Side-chain preferences of a minibinder against an alphaproteobacterial aldolase

The target is an aldolase from Alphaproteobacteria, or possibly one domain of it. Its binding site is mostly helical, with exposed hydrophobic side chains set among charged ones.

Target sequence: MSDAFSEREKGFEAKFQHDQELEFKINARRDKLFGLWAAEAMGMAGGGAEAYARSVVAADLEEKGDDDIIRKVLRDLEQHDVDMTEGRLRIKLDKFHAEARRQMMAEIEQGKSQ

The starting design is a 77-residue minibinder: GIPELRRELREASRARNSYIAQALRTDEELTRRIAAGIDDEETRRKDDLFYALVVKAALPARKMELLREEIARLEAQ

Folding the sequences together gives this model.
């Protein structure tokens, strides 16, 4: 016999996860794409670029909003003598957000499971 | 009530921190494998795992934000 008392809690958790999970996946992919782009601008390739992208993704976990990853990437680019501004990075991040959304929606329409 | 909300906040914090710790350990291992020139199926699987753990951490992190907002709202009454 099912535990009827836990069904309300499970229903809340499932709905909360469903409403938010796609957004979280889109943000993680956006950060990955943004980090890979920045790594390439700094002359990184292969495993080095992948490690840098993971560092951008990890940095986004620590504070709300995108300001932390923007400032991290700007500082790193400046350290590698890449000319960039916070405003241009914001534009790049927004572009990668749209691309990440497009990729996730295409994957959902194709029926691919995660 | 506020005491129950604080308990839920502590639980969400522990869950988030656990997923972050796992992601960071996975990243360290990936860095070592890449430095050693290892690029096999296990390395790719660990890369996928890193991003999956990041997504898993985001849920309790969002719950923490919502719980903090509710506690603040109740304390202002």
């Amino acid at each position: 016999m099912s535990d009827a008392f836990s069904e309300r809690e499970k229903g809340f958790e499932a709905k909360f996860q469903h409403d938010q999970e796609l957004e979280f996946k889109i943000n993680a992919r956006r950060d990955k794409l943004f980090g890979l782009w920045a790594a390439e601008a700094m002359g990184m390739a292969g495993g080095g670029a992948e490690a840098y992208a993971r560092s951008v993704v990890a940095a986004d976990l620590e504070e709300k909003g995108d300001d932390d990853i923007i400032r991290k990437v700007l500082r790193d680019l400046e350290q590698h003598d890449v000319d960039m501004t916070e405003g241009r990075l914001r534009i790049k991040l927004d572009k990668f957000h749209a691309e990440a959304r497009r990729q996730m929606m295409a994957e959902i329409e194709q029926g691919k499971s995660q | 009530g506020i005491p129950e909300l604080r308990r839920e906040l502590r639980e969400a914090s522990r869950a988030r921190n656990s997923y972050i710790a796992q992601a960071l350990r996975t990243d360290e291992e990936l860095t070592r494998r890449i430095a050693a020139g290892i690029d096999d199926e296990e390395t790719r699987r660990k890369d996928d795992l890193f991003y999956a753990l990041v997504v898993k951490a985001a849920l309790p992190a969002r719950k923490m934000e919502l719980l903090r907002e509710e506690i603040a709202r109740l304390e202002a009454q």

The site includes the target's hydrophobic Phe24, Val57 and Leu61, its basic Lys32 and Arg54, and its loop residue Lys64. Below, residues belong to the binder unless marked as the target's. All structures and effects described here are computed predictions that no measurement has verified.

Trial 1. In p.Ile34Asp + p.Ala58Asn, the replaced isoleucine on helix 1 lies against target Gly47, and the alanine on helix 2 against target Phe24. Predicted affinity increases relative to the starting design, and both swaps enter the running best. The new residues keep the same partners, while Asp47 gains a salt bridge to target Lys32 and Lys63 and Leu66 lose their contacts. The added bridge may help, but neither swap can be credited alone.

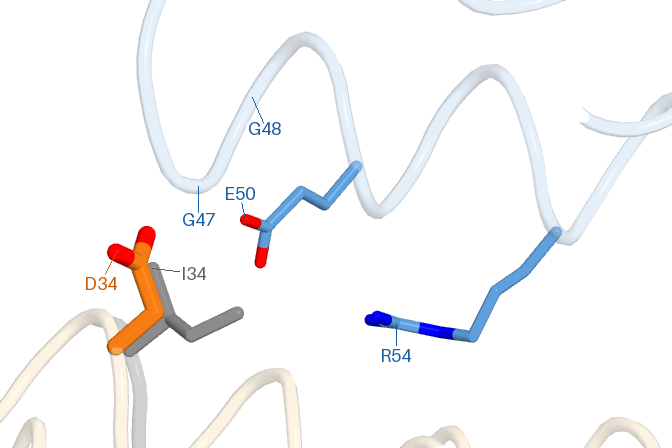
The p.Ile34Asp swap, old side chain gray and new one orange, with target Gly47, Gly48, Glu50 and Arg54 in blue. The close-ups each come from a single predicted structure, whose polar contacts are dashed; the description keeps to bonds found in a majority of the models.

Trial 2. The pair p.Ser13Glu + p.Ala57Lys alters a helix 1 serine with no stable target contact and a helix 2 alanine that grazes target Leu61. When it is introduced, predicted binding holds steady, and the running best is unchanged. Lys57 rests more fully against target Leu61, but neither new charge forms a salt bridge, which may explain the lack of benefit.

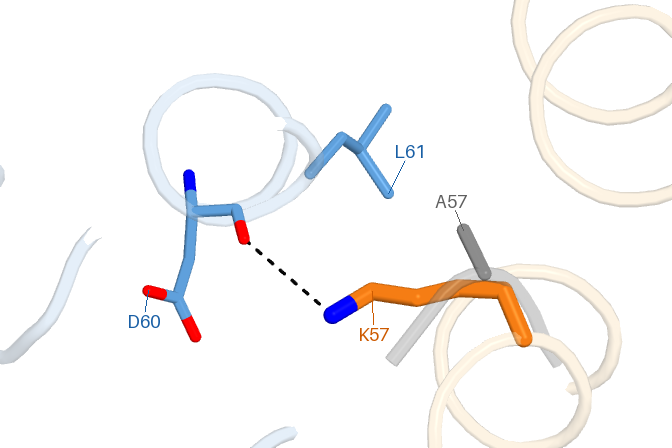
The p.Ala57Lys swap beside target Asp60 and Leu61.

Trial 3. The swaps p.Arg16Pro + p.Glu65Asp replace an arginine hydrogen-bonded to the backbone of target Leu61 and a glutamate salt-bridged to target Lys64. The computed consequence is weakened binding, so neither is kept. Both interactions disappear, despite new contacts elsewhere on helix 2. Proline probably disturbs helix 1, and aspartate may be too short to reach the lysine.

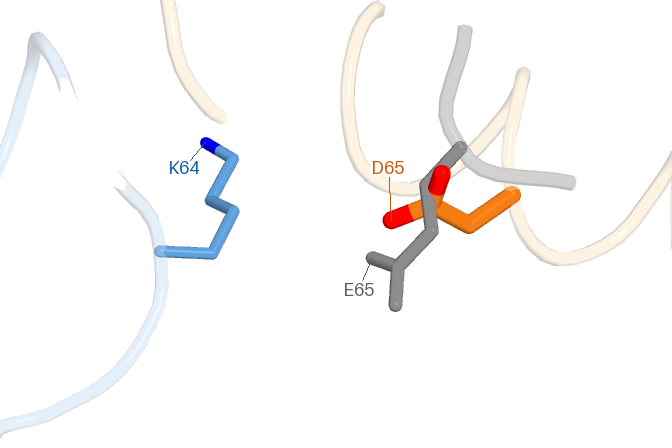
The p.Glu65Asp swap and target Lys64.

Trial 4. On helix 1, p.Ala23Val + p.Asp34Glu changes an alanine without a lasting target contact and the aspartate touching target Gly47. The point to note is that the pair strengthens the modelled interaction, giving a new running best. Val23 brushes target Leu61. Target Arg54 gains a salt bridge from Glu34 and a hydrogen bond from Thr31, while losing contact with Tyr51. Either glutamate's longer reach or valine's added hydrophobic bulk could be responsible.

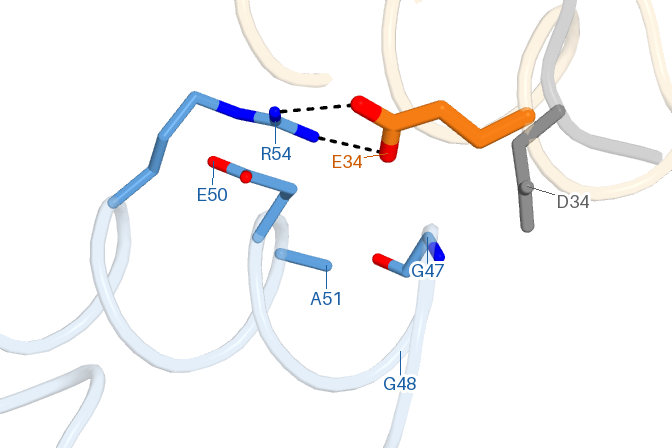
The p.Asp34Glu swap near target Gly47, Glu50 and Arg54.

Trial 5. In p.Asp27Asn + p.Ala52Ser, the outgoing aspartate forms a salt bridge with target Arg54, whereas the alanine has no regular partner on the target. The mutation spares predicted affinity and is not carried forward. Asn27 hydrogen-bonds to the same arginine, which regains Tyr51 and loses Thr31, and Ser52 stays unengaged. A neutral polar group appears sufficient at position 27.

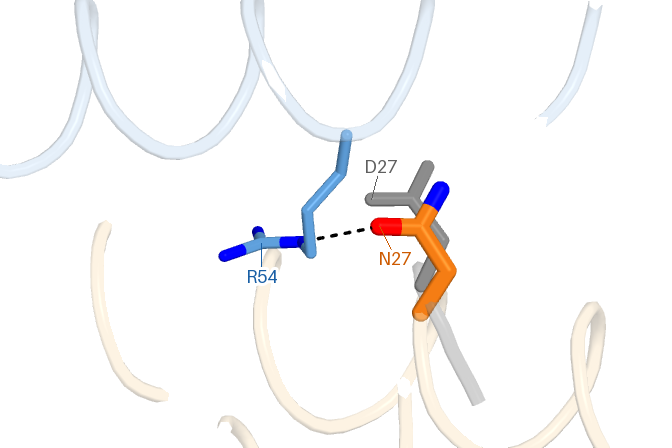
The p.Asp27Asn swap and target Arg54.

Trial 6. The pair p.Glu34Leu + p.Lys63Arg replaces the glutamate that meets target Gly47 and Arg54, and a helix 2 lysine now without a stable target contact. Against the running best, expected affinity is maintained, and the pair is set aside. Leu34 still touches target Gly47, and Arg63 finds no partner. The salt bridge from position 34 and the Thr31 hydrogen bond both vanish, suggesting that they contribute little.

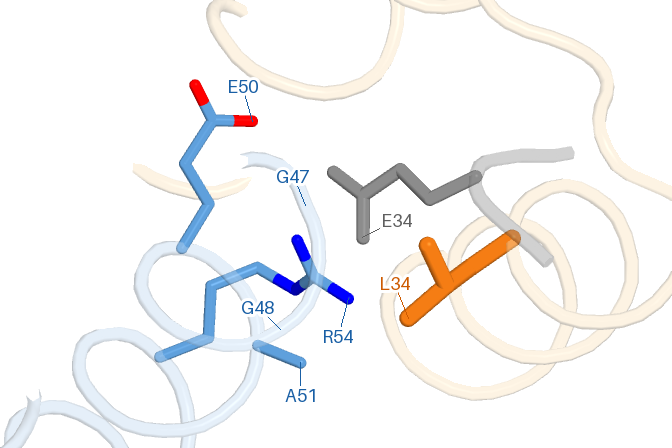
The p.Glu34Leu swap near target Gly47, Glu50 and Arg54.

Trial 7. Combining p.Asp27Asn + p.Glu34Leu neutralizes two residues that each form a salt bridge with target Arg54. With both introduced, modelled binding holds steady, and the running best stands. The arginine loses Thr31 but hydrogen-bonds to Asn27 and contacts Tyr51. Its remaining bridge with Asp47 may supply enough charge pairing.

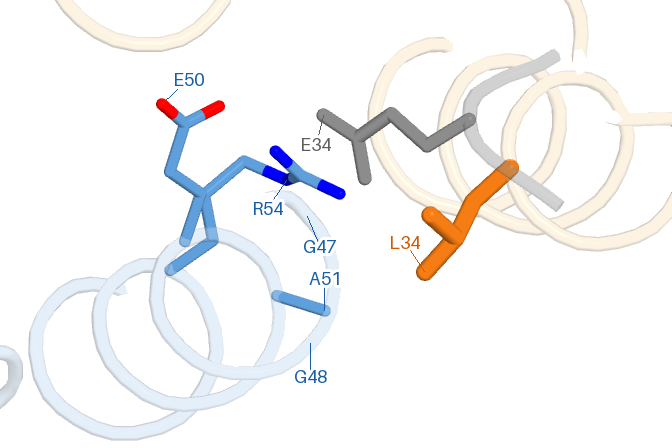
The p.Glu34Leu swap with target Gly47, Ala51 and Arg54.

Trial 8. The swaps p.Glu34Ile + p.Asn58Ala restore the starting residues where glutamate meets target Gly47 and Arg54 and asparagine meets target Phe24. The predicted consequence is preserved binding, with no change of running best. Contacts with target Gly47 and Phe24 persist, while the Glu34 bridge and Thr31 bond go. This variant differs from the start only by Val23, so that valine probably accounts for much of the gain, although its light contact hardly explains why.

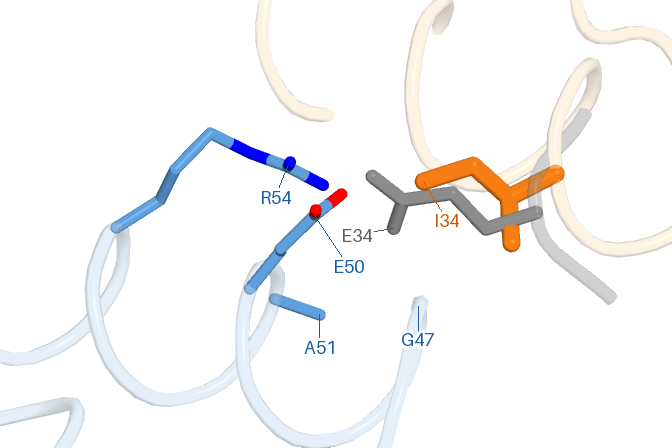
The p.Glu34Ile swap near target Gly47, Glu50, Ala51 and Arg54.

Trial 9. On helix 2, p.Phe50Ala + p.Asn58Tyr replaces a ring lying across target Arg54 and Val57 and the asparagine beside target Phe24. The main finding is that the pair greatly weakens the predicted interaction, and it is discarded. Ala50 only skims target Arg54. Tyr58 touches target Phe24, Asn27 and Leu61 and hydrogen-bonds to target Asp60. These additions apparently cannot offset the missing ring, though the tyrosine might itself be a poor fit.

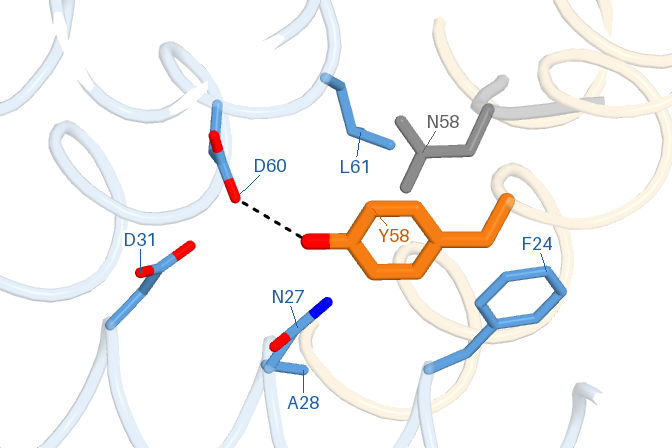
The p.Asn58Tyr swap among target Phe24, Asn27, Asp60 and Leu61.

Trial 10. The pair p.Leu24Phe + p.Leu30Arg changes two helix 1 leucines, the first without a persistent target contact and the second resting against target Arg54. The mutation compromises computed affinity and is dropped. The new phenylalanine reaches target Ala58 and Glu62, while Arg30 places a positive charge next to target Arg54. Repulsion is a plausible cause, although the two swaps are not separated.

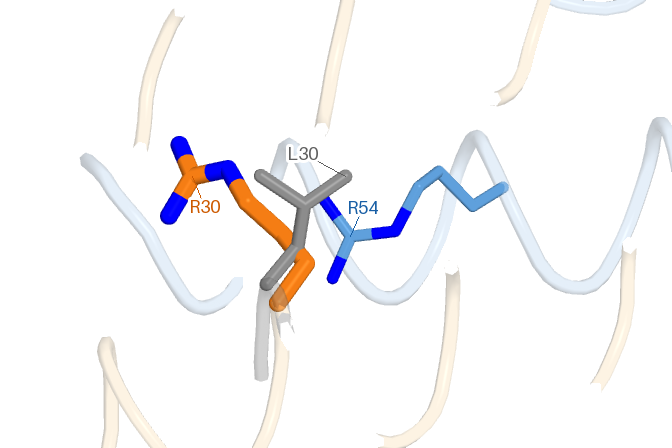
The p.Leu30Arg swap and target Arg54.

Trial 11. In p.Glu34Ser + p.Phe50Gln, polar side chains replace the glutamate at target Gly47 and Arg54 and the ring over target Arg54 and Val57. Predicted affinity decreases sharply relative to the running best, which is retained. The binder cannot be placed reliably, so there are no new contacts to interpret. Since position 34 tolerates losing its charge, removal of the hydrophobic ring is the likelier cause.

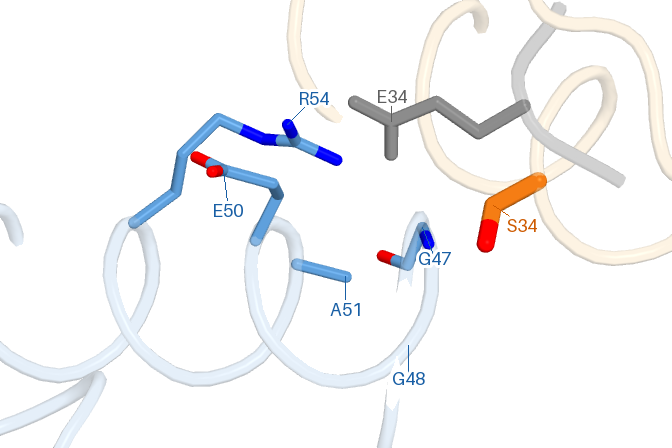
The p.Glu34Ser swap with target Gly47, Glu50 and Arg54.

Trial 12. The swaps p.Glu34Trp + p.Ala57Ile enlarge the residue contacting target Gly47 and Arg54 and an alanine now seated against target Leu61. When they are introduced, modelled binding declines steeply, and neither is adopted. Trp34 covers target Gly47 and Gly48 without the salt bridge, and Ile57 still meets target Leu61. Losing that bridge is tolerated in other variants, so excess bulk at either position may be responsible, but the contacts do not settle this.

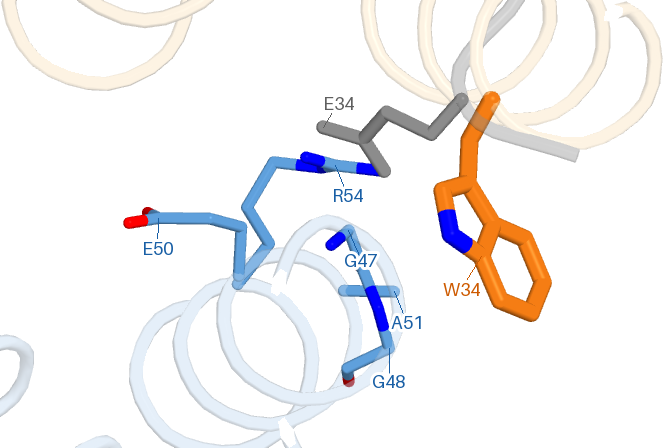
The p.Glu34Trp swap near target Gly47, Gly48 and Arg54.

Trial 13. The pair p.Phe50Trp + p.Tyr51Ile alters adjacent rings, the first touching target Arg54 and Val57 and the second target Lys32 and Val57. The expected consequence is much weaker binding, so the running best stays. Trp50 keeps both partners, but Ile51 loses touch with the target, and Asp47 no longer bridges to target Arg54. Isoleucine probably lacks tyrosine's reach, and the larger tryptophan may also shift its neighbors.

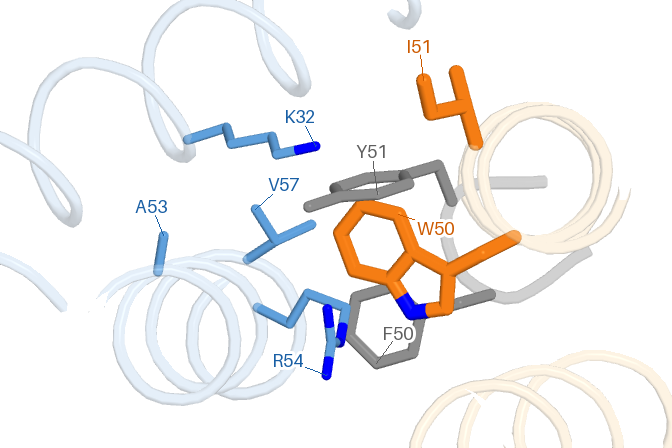
The swaps p.Phe50Trp + p.Tyr51Ile with target Lys32, Ala53, Arg54 and Val57.

Trial 14. In p.Leu30Arg + p.Phe50Met, both outgoing residues lie against target Arg54, and the phenylalanine also covers target Val57. The mutation severely compromises predicted affinity and is not kept. No dependable bound arrangement emerges, so any explanation is tentative. Charge repulsion may combine with the replacement of a flat ring by a flexible chain.

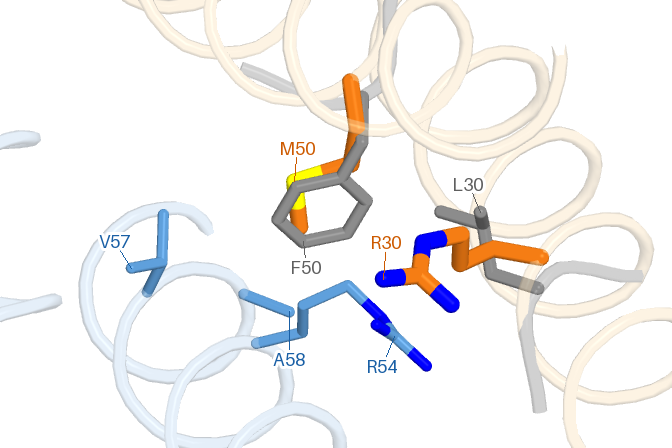
The swaps p.Leu30Arg + p.Phe50Met with target Arg54, Val57 and Ala58.

Trial 15. The swaps p.Phe50Leu + p.Val54Ala put smaller residues in place of the ring on target Arg54 and Val57 and the valine on target Val57 and Leu61. What matters is that they greatly weaken the computed interaction, and both are rejected. Leu50 retains target Arg54 and Ala54 retains target Leu61, but neither reaches target Val57. Uncovering that hydrophobic side chain is the likely cost.

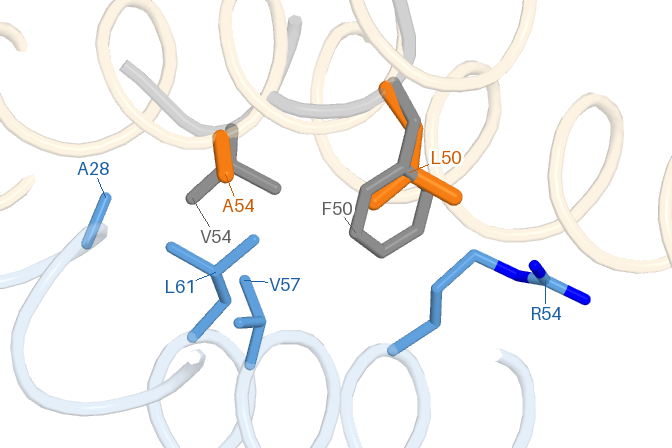
The swaps p.Phe50Leu + p.Val54Ala with target Ala28, Arg54, Val57 and Leu61.

Trial 16. The pair p.Phe50Met + p.Arg62Glu replaces the ring spanning target Arg54 and Val57 and reverses the charge of a helix 2 residue touching target Phe24. Modelled affinity decreases greatly against the running best, which is kept. Glu62 preserves its contact, whereas Met50 holds target Arg54 but loses target Val57. This again implicates the missing phenylalanine, without excluding an effect of the charge reversal.

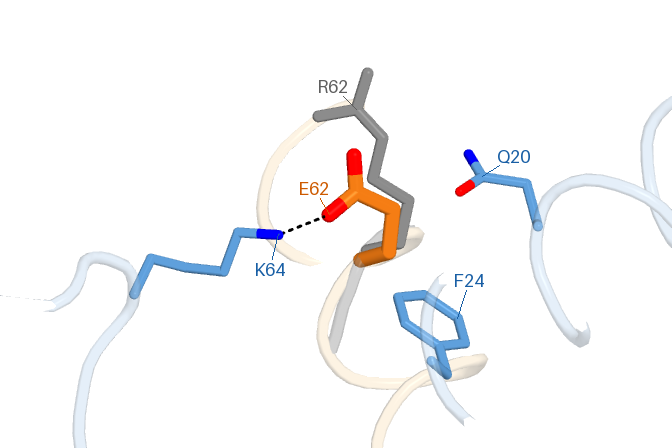
The p.Arg62Glu swap near target Gln20, Phe24 and Lys64.

The best design overall comes from trial 4. It carries p.Ala23Val + p.Ile34Glu + p.Ala58Asn relative to the start and is predicted to bind far better, with a confidently modelled interface.

Final sequence: GIPELRRELREASRARNSYIAQVLRTDEELTRREAAGIDDEETRRKDDLFYALVVKANLPARKMELLREEIARLEAQ

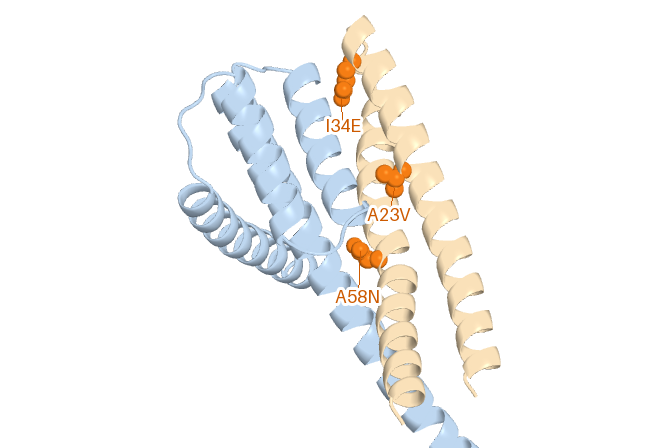
The final complex, with the target pale blue, the binder pale orange and side chains that differ from the start as orange spheres.

The predictions favor a binder whose second helix covers the target's hydrophobic surface: Phe50, Tyr51 and Val54 around target Val57, Val54 and a small Ala57 against target Leu61, and Val55 and Leu59 against target Phe24. Phenylalanine at position 50 has the most consistent support, since every replacement accompanies a large predicted loss, although always with a second swap. On helix 1, valine is favored over alanine at position 23.

Around target Arg54, the predictions favor hydrophobic Leu30 and acidic Asp47, the latter never varied, while position 27 accepts aspartate or asparagine and position 34 glutamate, leucine or isoleucine. Position 58 accepts alanine or asparagine. Arg16 and Glu65 appear worth keeping for their polar links to target Leu61 and Lys64. On the evidence of paired swaps, the changes to avoid are reduced coverage of target Val57, a positive charge beside target Arg54, proline within helix 1, and added bulk at positions 34 and 57 together.